How can a small protein grip a site that offers the edge of a β-strand, exposed greasy side chains and a scattering of charges? Backbone groups need hydrogen-bond partners, nonpolar surfaces need cover, and charges need water or a counterpart. That was the problem posed by PhnG, a subunit of alpha-D-ribose 1-methylphosphonate 5-triphosphate synthase from Gammaproteobacteria.

Here is the target sequence: MEQEKQTPRQRWMSVLARTDANALITHWDKLALDPQYQLVRAPELGLAQVRARMGGTGNAFNMGDVTITRAVVRLGSGELGYSYVTGRNKRHAELAAVVDAMMQTSAHDALQQALISPLAAEKAEQEQLRAREVATSKVDFFTMVRGEDE

And here is the starting 93-residue minibinder: NSAEEEEEIQKKLLEKAMELAKLAEKLRKEGDEEGMMKVFKKLKKIFSKMSKDTLVDFIGFLAEMAPEDNFDKYAGIEIVFKSEEELEEEEEQ

The predicted pose of the binder on its target:
Amino acid sequence: MEQEKQTPRQRWMSVLARTDANALITHWDKLALDPQYQLVRAPELGLAQVRARMGGTGNAFNMGDVTITRAVVRLGSGELGYSYVTGRNKRHAELAAVVDAMMQTSAHDALQQALISPLAAEKAEQEQLRAREVATSKVDFFTMVRGEDE
Amino acid sequence: NSAEEEEEIQKKLLEKAMELAKLAEKLRKEGDEEGMMKVFKKLKKIFSKMSKDTLVDFIGFLAEMAPEDNFDKYAGIEIVFKSEEELEEEEEQ
Repeated sequence: MEQEKQTPRQRWMSVLARTDANALITHWDKLALDPQYQLVRAPELGLAQVRARMGGTGNAFNMGDVTITRAVVRLGSGELGYSYVTGRNKRHAELAAVVDAMMQTSAHDALQQALISPLAAEKAEQEQLRAREVATSKVDFFTMVRGEDE
Repeated sequence: NSAEEEEEIQKKLLEKAMELAKLAEKLRKEGDEEGMMKVFKKLKKIFSKMSKDTLVDFIGFLAEMAPEDNFDKYAGIEIVFKSEEELEEEEEQ
């Protein structure tokens, strides 16, 4: 069975979901954009349970859950934007949904350059710095234990 | 480094979960409930290994597969959302 790769949309939705809310808001404000949109689902915090159901009448089978804030917007041009962000920030969820919708329009390239790519790079750098700190602490402990044994 | 190894593991878990969901959708259209149960058991094991961020990525996948209001009805998989208000009411009863 061959594994499925994320589509471009799945990738930018992942970036938006994982980014720091203040980073997203700061980058967005610099763009000074004022798109027209309607809230199809206002930002809402809660527990999302992923469940499987067989045959329409079968019992639900719980597979996992996660606390999220979610929103759905529709641009004046008709595109739907979705967000499912980890955490409790309603503005984060609303902006993520707006950006998801706008990435499906002619604004895609501008937002990729000015918003999505910088946020992904900032997150990747943060994860690399944390990984170095963890690895350094792990190496120091391991080296000390090994030195004592030899 | 171990953070890069964990990230790669999570990516592979997500990719496998998406593949299994597409298989489940095919089996659902064929009416193969026994096959769907086998797929769901594999998905549950995969989900138990996912980080919360990876599970959120899977939810995003479901949203793309079932656009508009039906995004939570793909492959016999649904998202049941309980707001904080609903959760507080259930705990107090």

The binder's strand paired with the target's strand from Leu45 to Arg53, while its helices lay across the neighboring surface. Every structure and binding outcome that follows came from computation, and none from experiment.

## Trial 1: The first helix

The complex with the A3V+E19Q variant was predicted to be about as tight as with the starting design, which remained the current lead. Binder Val3 settled against target Ala131, and Gln19 hydrogen-bonded to the backbone of target Met1. These peripheral gains apparently counted for little.

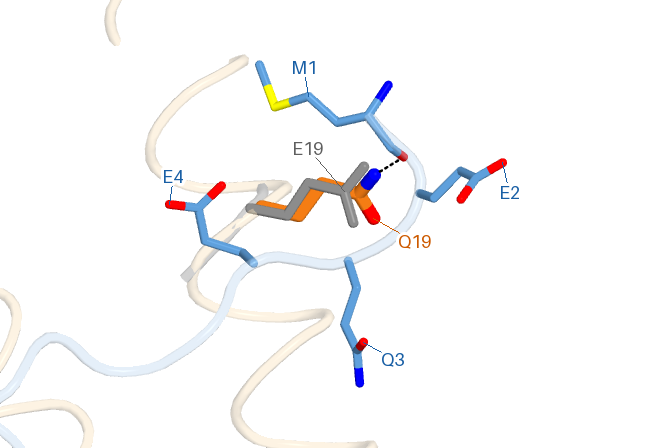
E19Q beside target Met1, Glu2, Gln3 and Glu4, with the old side chain gray, the new one orange and the target blue. Dashes in these pictures mark polar contacts in a single prediction; the text counts only contacts that most of the models share.

## Trial 2: Positions 52 and 81

Carrying K52L+F81Q, the binder was predicted to bind worse than the current lead. Binder Phe81 had nestled among target residues including Leu45, Ala48 and Ile68. Gln81 lost that packing, though it hydrogen-bonded to Arg70 and nearby backbone. Leu52, meanwhile, could not keep the lysine's bond to the backbone of target Asp65. Polar bonds may have been poor payment for a buried ring, but either edit could have contributed.

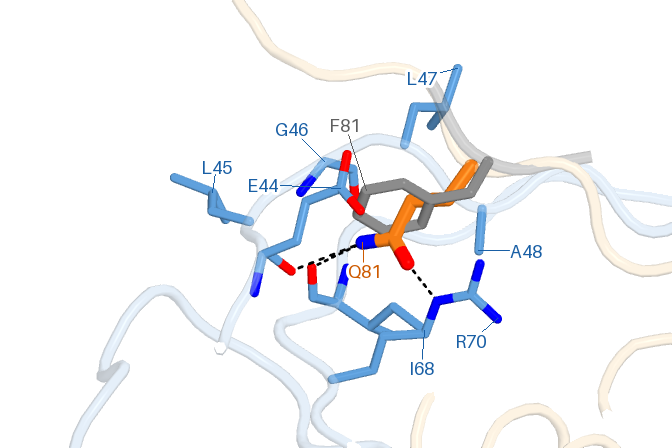
F81Q with target Glu44 through Ala48, Ile68 and Arg70.

## Trial 3: Helices and strand

Next came E33K+T54N+I79R, a looser binder in the prediction. Binder Lys33 reached target Met54 and Asn54 bonded to target Arg18. Arg79 exchanged the isoleucine's packing on target Ala48 for a hydrogen bond to Tyr84, and several other nonpolar contacts disappeared. A charge in this greasy stretch was a plausible culprit.

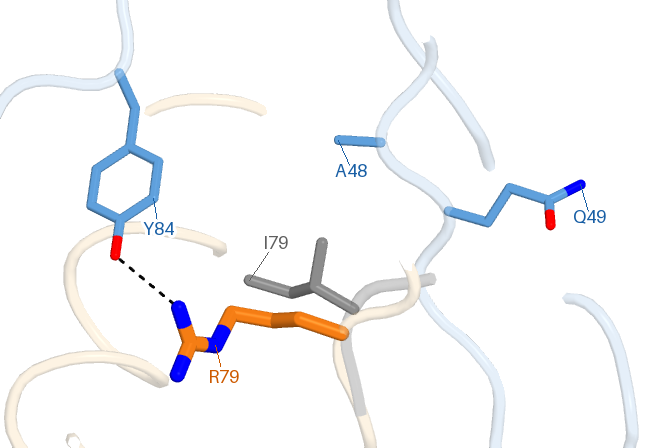
I79R with target Ala48, Gln49 and Tyr84.

## Trial 4: Positions 19 and 77

Following E19K+I77L, predicted binding was essentially unaltered, and the lead stood. Binder Lys19 only grazed the target's N-terminus. Position 77 shifted from target Met63 to Val50 and Ala52, seemingly an even trade of hydrophobic contacts.

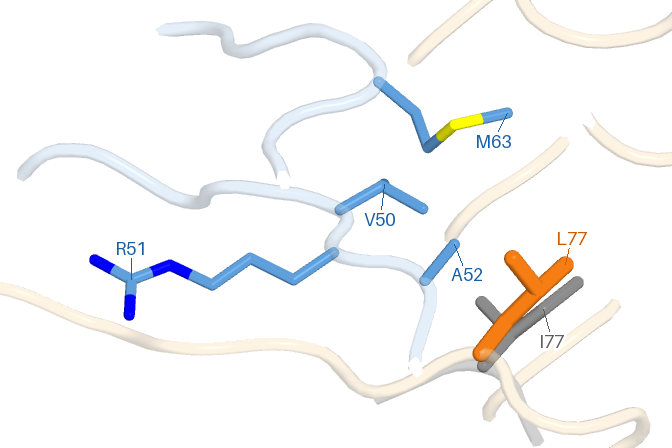
I77L with target Val50, Arg51, Ala52 and Met63.

## Trial 5: Loop and strand

With E68R+F81T+K82L, the modelled complex weakened greatly. Binder Arg68 left target Leu80, and little Thr81 touched only Gly46 in the pocket the ring had filled. Leu82 kept the backbone pairing with target Leu47 and added packing there, so the vacated pocket seemed the likelier cause.

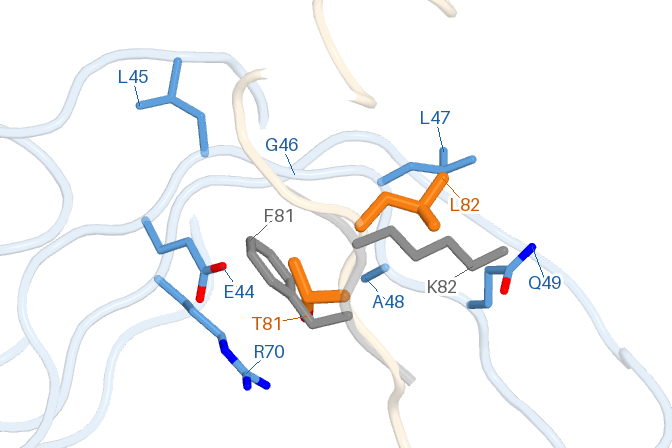
F81T+K82L with target Glu44 through Gln49 and Arg70.

## Trial 6: The middle helices

The F47I+D53Y variant was predicted to bind more tightly and became the current lead. Binder Ile47 kept target Met63 but released Val50. Asp53 had touched target Arg18 and hydrogen-bonded to Thr86; Tyr53 packed against both, and binder Val56 also reached Thr86. A broad ring may have covered this patch better than a carboxylate, although neither edit was tried alone.

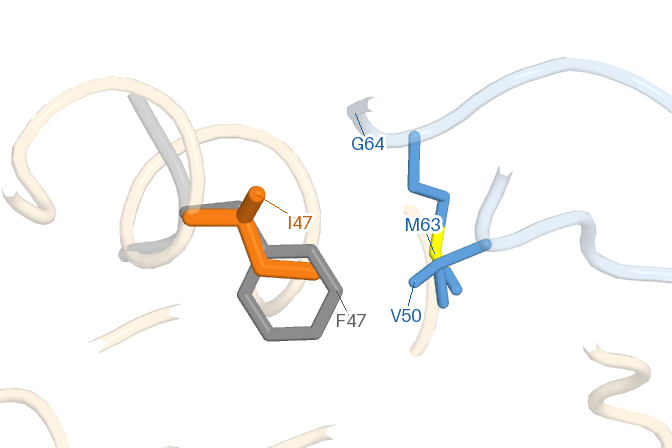
F47I with target Val50, Met63 and Gly64.

## Trial 7: Along the first helix

Carrying K11R+E15N+M18L, the binder was expected to bind better than the current lead, and took its place. Binder Lys11 had sat near the like charge of target Lys5, whereas Arg11 brushed Glu2 and Gln3. Asn15 moved from target Glu4 to Lys5, and Leu18 gave up the methionine's hold on Glu4, Lys5 and Gln6. The third helix gained contacts with target Gln6, Tyr82 and Val85. Relieved repulsion or better seating might have helped, but the contacts gave no clear answer.

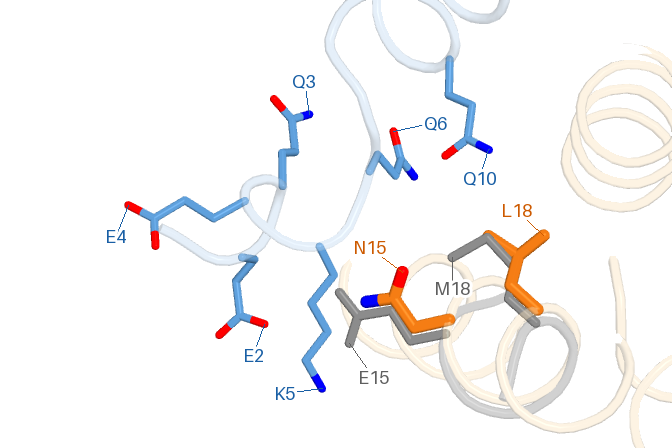
E15N+M18L with target Glu2 through Gln6 and Gln10.

## Trial 8: A charge and two rings

E7K+F61A+F81Y gave a looser predicted binder, despite a new salt bridge from binder Lys7 to target Glu127. Binder Ala61 retained target Gln10 but lost Gln6. Tyr81 held target Ala48, Ile68 and Arg70 while losing Glu44 through Leu47. Either loss of aromatic packing could have mattered.

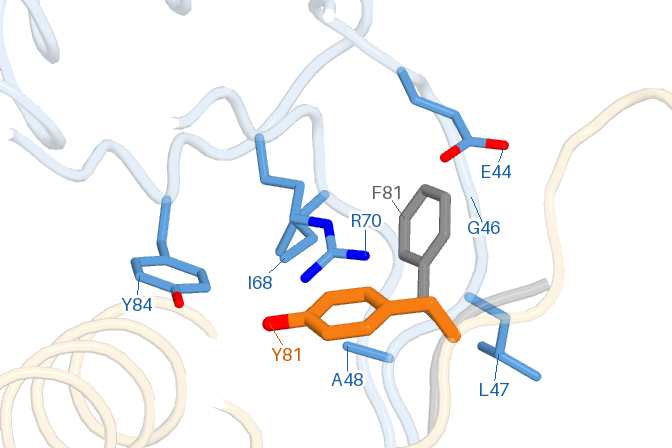
F81Y with target Glu44, Gly46, Leu47, Ala48, Ile68, Arg70 and Tyr84.

## Trial 9: Positions 3, 60 and 69

Following A3I+G60N+D69S, computed binding hardly changed, and the lead stayed. Binder Ile3 found target Arg130, Ala131 and Val134, while position 69 remained unengaged. Where glycine had only skimmed target Met13 and Tyr84, Asn60 packed on both and bonded to the Tyr84 backbone. Nearby losses at target Tyr84 and Val85 perhaps offset this.

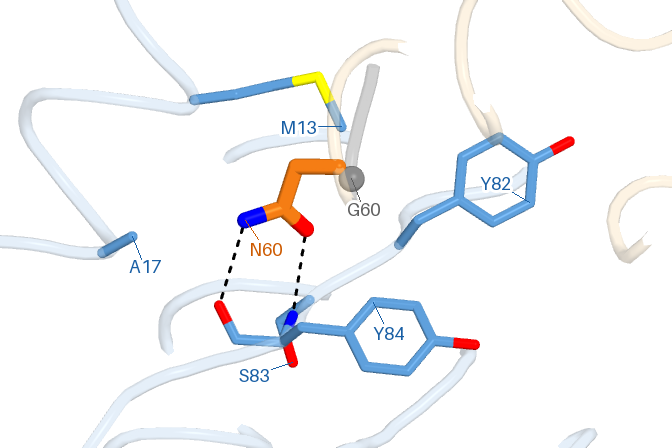
G60N with target Met13, Ala17, Tyr82, Ser83 and Tyr84.

## Trial 10: Positions 18, 53 and 83

With L18F+Y53L+S83P, the predicted complex weakened sharply. Binder Phe18 reached target Gln6, and Leu53 touched Arg18 and Thr86, but Pro83 loosened the serine's contact with target Glu44. Proline restricts the backbone and lacks an amide hydrogen, so it may have strained the strand's end. The missing tyrosine was another suspect.

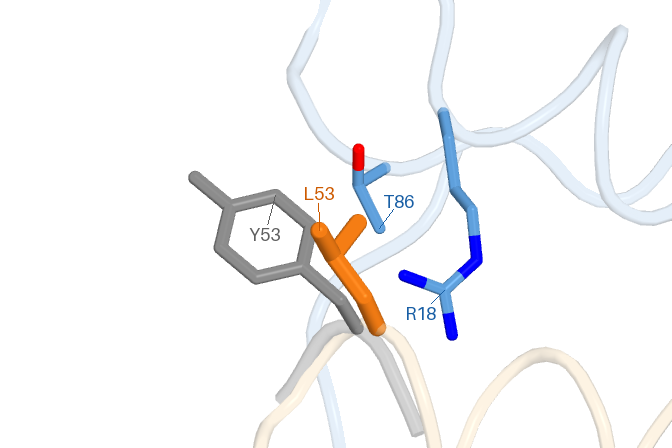
Y53L with target Arg18 and Thr86.

## Trial 11: Positions 60 and 80

The G60D+V80I variant was predicted to bind far less tightly. Binder Ile80 preserved the valine's pairing with target Gln49 and packing on Arg51. Asp60 pressed on target Met13 without the Tyr84 bond that asparagine had made. Since the neutral amide had been tolerated, burying an unpaired charge seemed the likelier problem.

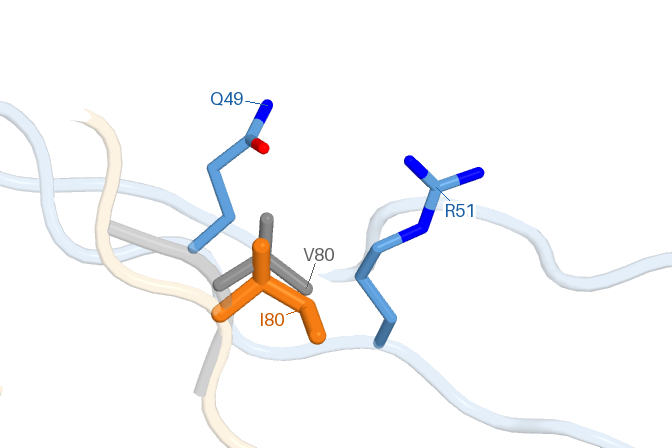
V80I with target Gln49 and Arg51.

## Trial 12: Positions 3 and 44

Carrying A3I+K44R, the binder was expected to bind like the current lead, which was retained. Binder Ile3 again met the target helix around Ala131. Arg44 lay on target Phe61 and Met63 just as lysine had, presumably because both have long nonpolar stems.

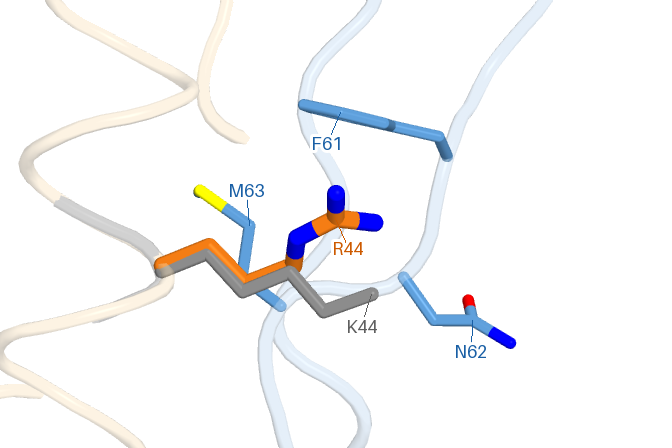
K44R with target Phe61, Asn62 and Met63.

## Trial 13: Positions 59 and 82

I59K+K82Q produced a much looser predicted binder, and the model could not place it reliably. Binder Ile59 had rested on target Val50 and Tyr84, while Lys82 paired with Leu47 through backbone atoms that glutamine shares. That pointed toward the charge at 59, though there were no trustworthy new contacts to confirm it.

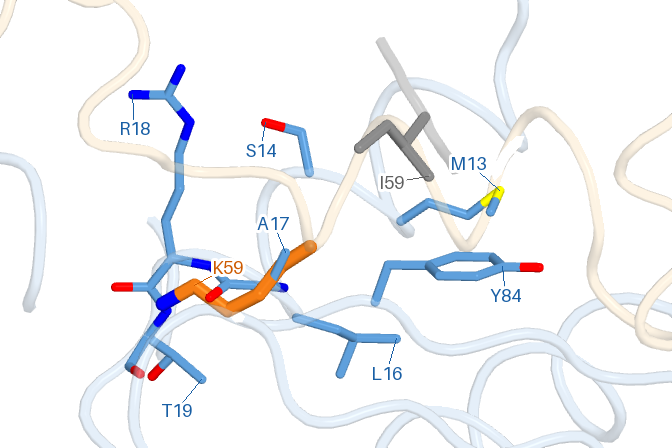
I59K, laid onto the earlier design's pose, with target Met13, Ser14, Leu16 through Thr19 and Tyr84.

## Trial 14: Positions 3, 60 and 81

Following A3I+G60N+F81Y, predicted binding was greatly reduced. Binder Ile3 and Asn60 repeated their contacts from trial 9, where they had been tolerated, so suspicion fell on Tyr81. It bonded to the backbone of target Glu44 and Gly46 but lost Leu45 and Leu47. Accommodating the hydroxyl may have unseated the ring.

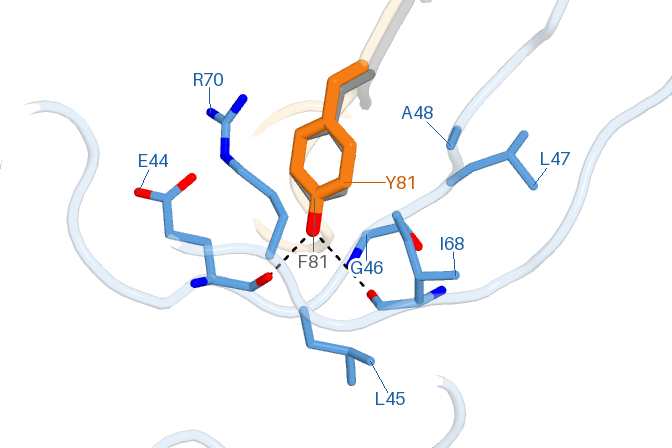
F81Y with target Glu44 through Ala48, Ile68 and Arg70.

## Trial 15: Two basic side chains

With E7K+K44R, the modelled complex held about as before, leaving the lead in place. Binder Arg44 kept the same partners, and Lys7 again bridged to target Glu127. Water probably competed well for such an outlying ion pair.

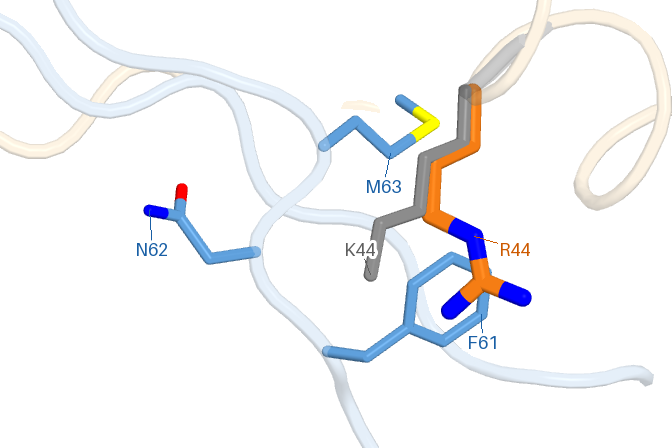
K44R against target Phe61, Asn62 and Met63.

## Trial 16: Positions 44 and 69

The K44R+D69S variant was predicted to bind about as tightly as the current lead and did not replace it. Binder Arg44 still covered target Phe61 and Met63, and neither aspartate nor serine at 69 made lasting contact.

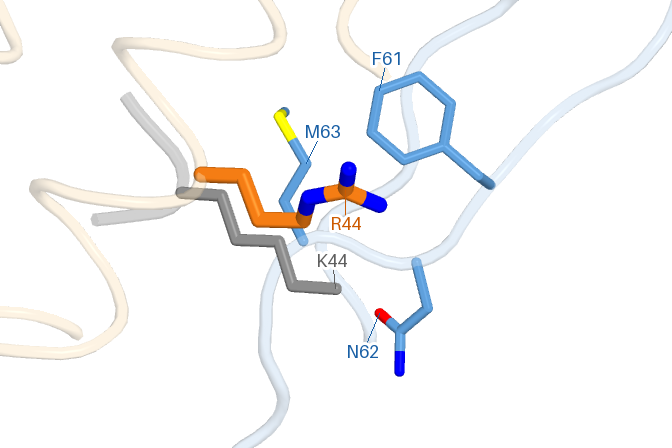
K44R beside target Phe61, Asn62 and Met63.

## What the target asked for

The best design came from trial 7. It carried K11R+E15N+M18L+F47I+D53Y, had a confidently modelled interface and was predicted to bind better than the start.

Its sequence was: NSAEEEEEIQRKLLNKALELAKLAEKLRKEGDEEGMMKVFKKLKKIISKMSKYTLVDFIGFLAEMAPEDNFDKYAGIEIVFKSEEELEEEEEQ

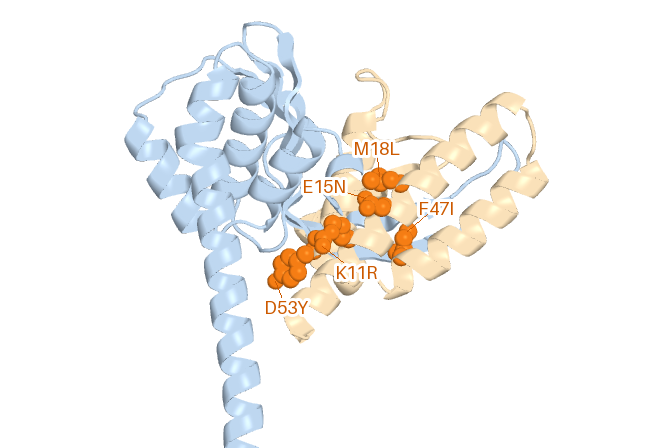
The final complex, with the target pale blue, the binder pale orange and side chains that differ from the start as orange spheres.

The predictions favored an intact strand pairing, with binder Phe81 filling the pocket by target Ala48, Ile68 and Arg70. They favored nonpolar side chains at binder positions 59 and 79 over target Val50, and at 47 and 77 near Met63. Binder Tyr53 by target Thr86 arrived in one improving set of edits, and Arg11, Asn15 and Leu18 in the other. Salt bridges from binder Asp57, Glu78 and Glu84 to target Arg18, Arg53 and Arg88 persisted but went untested.

Binder positions 3, 7, 19, 44 and 69 accepted the edits tried without predicted benefit. With the caution that edits always came in groups, the predictions argued against charges at 59, 60 or 79, proline at 83, and replacing Phe81 with a smaller or more polar side chain, even tyrosine.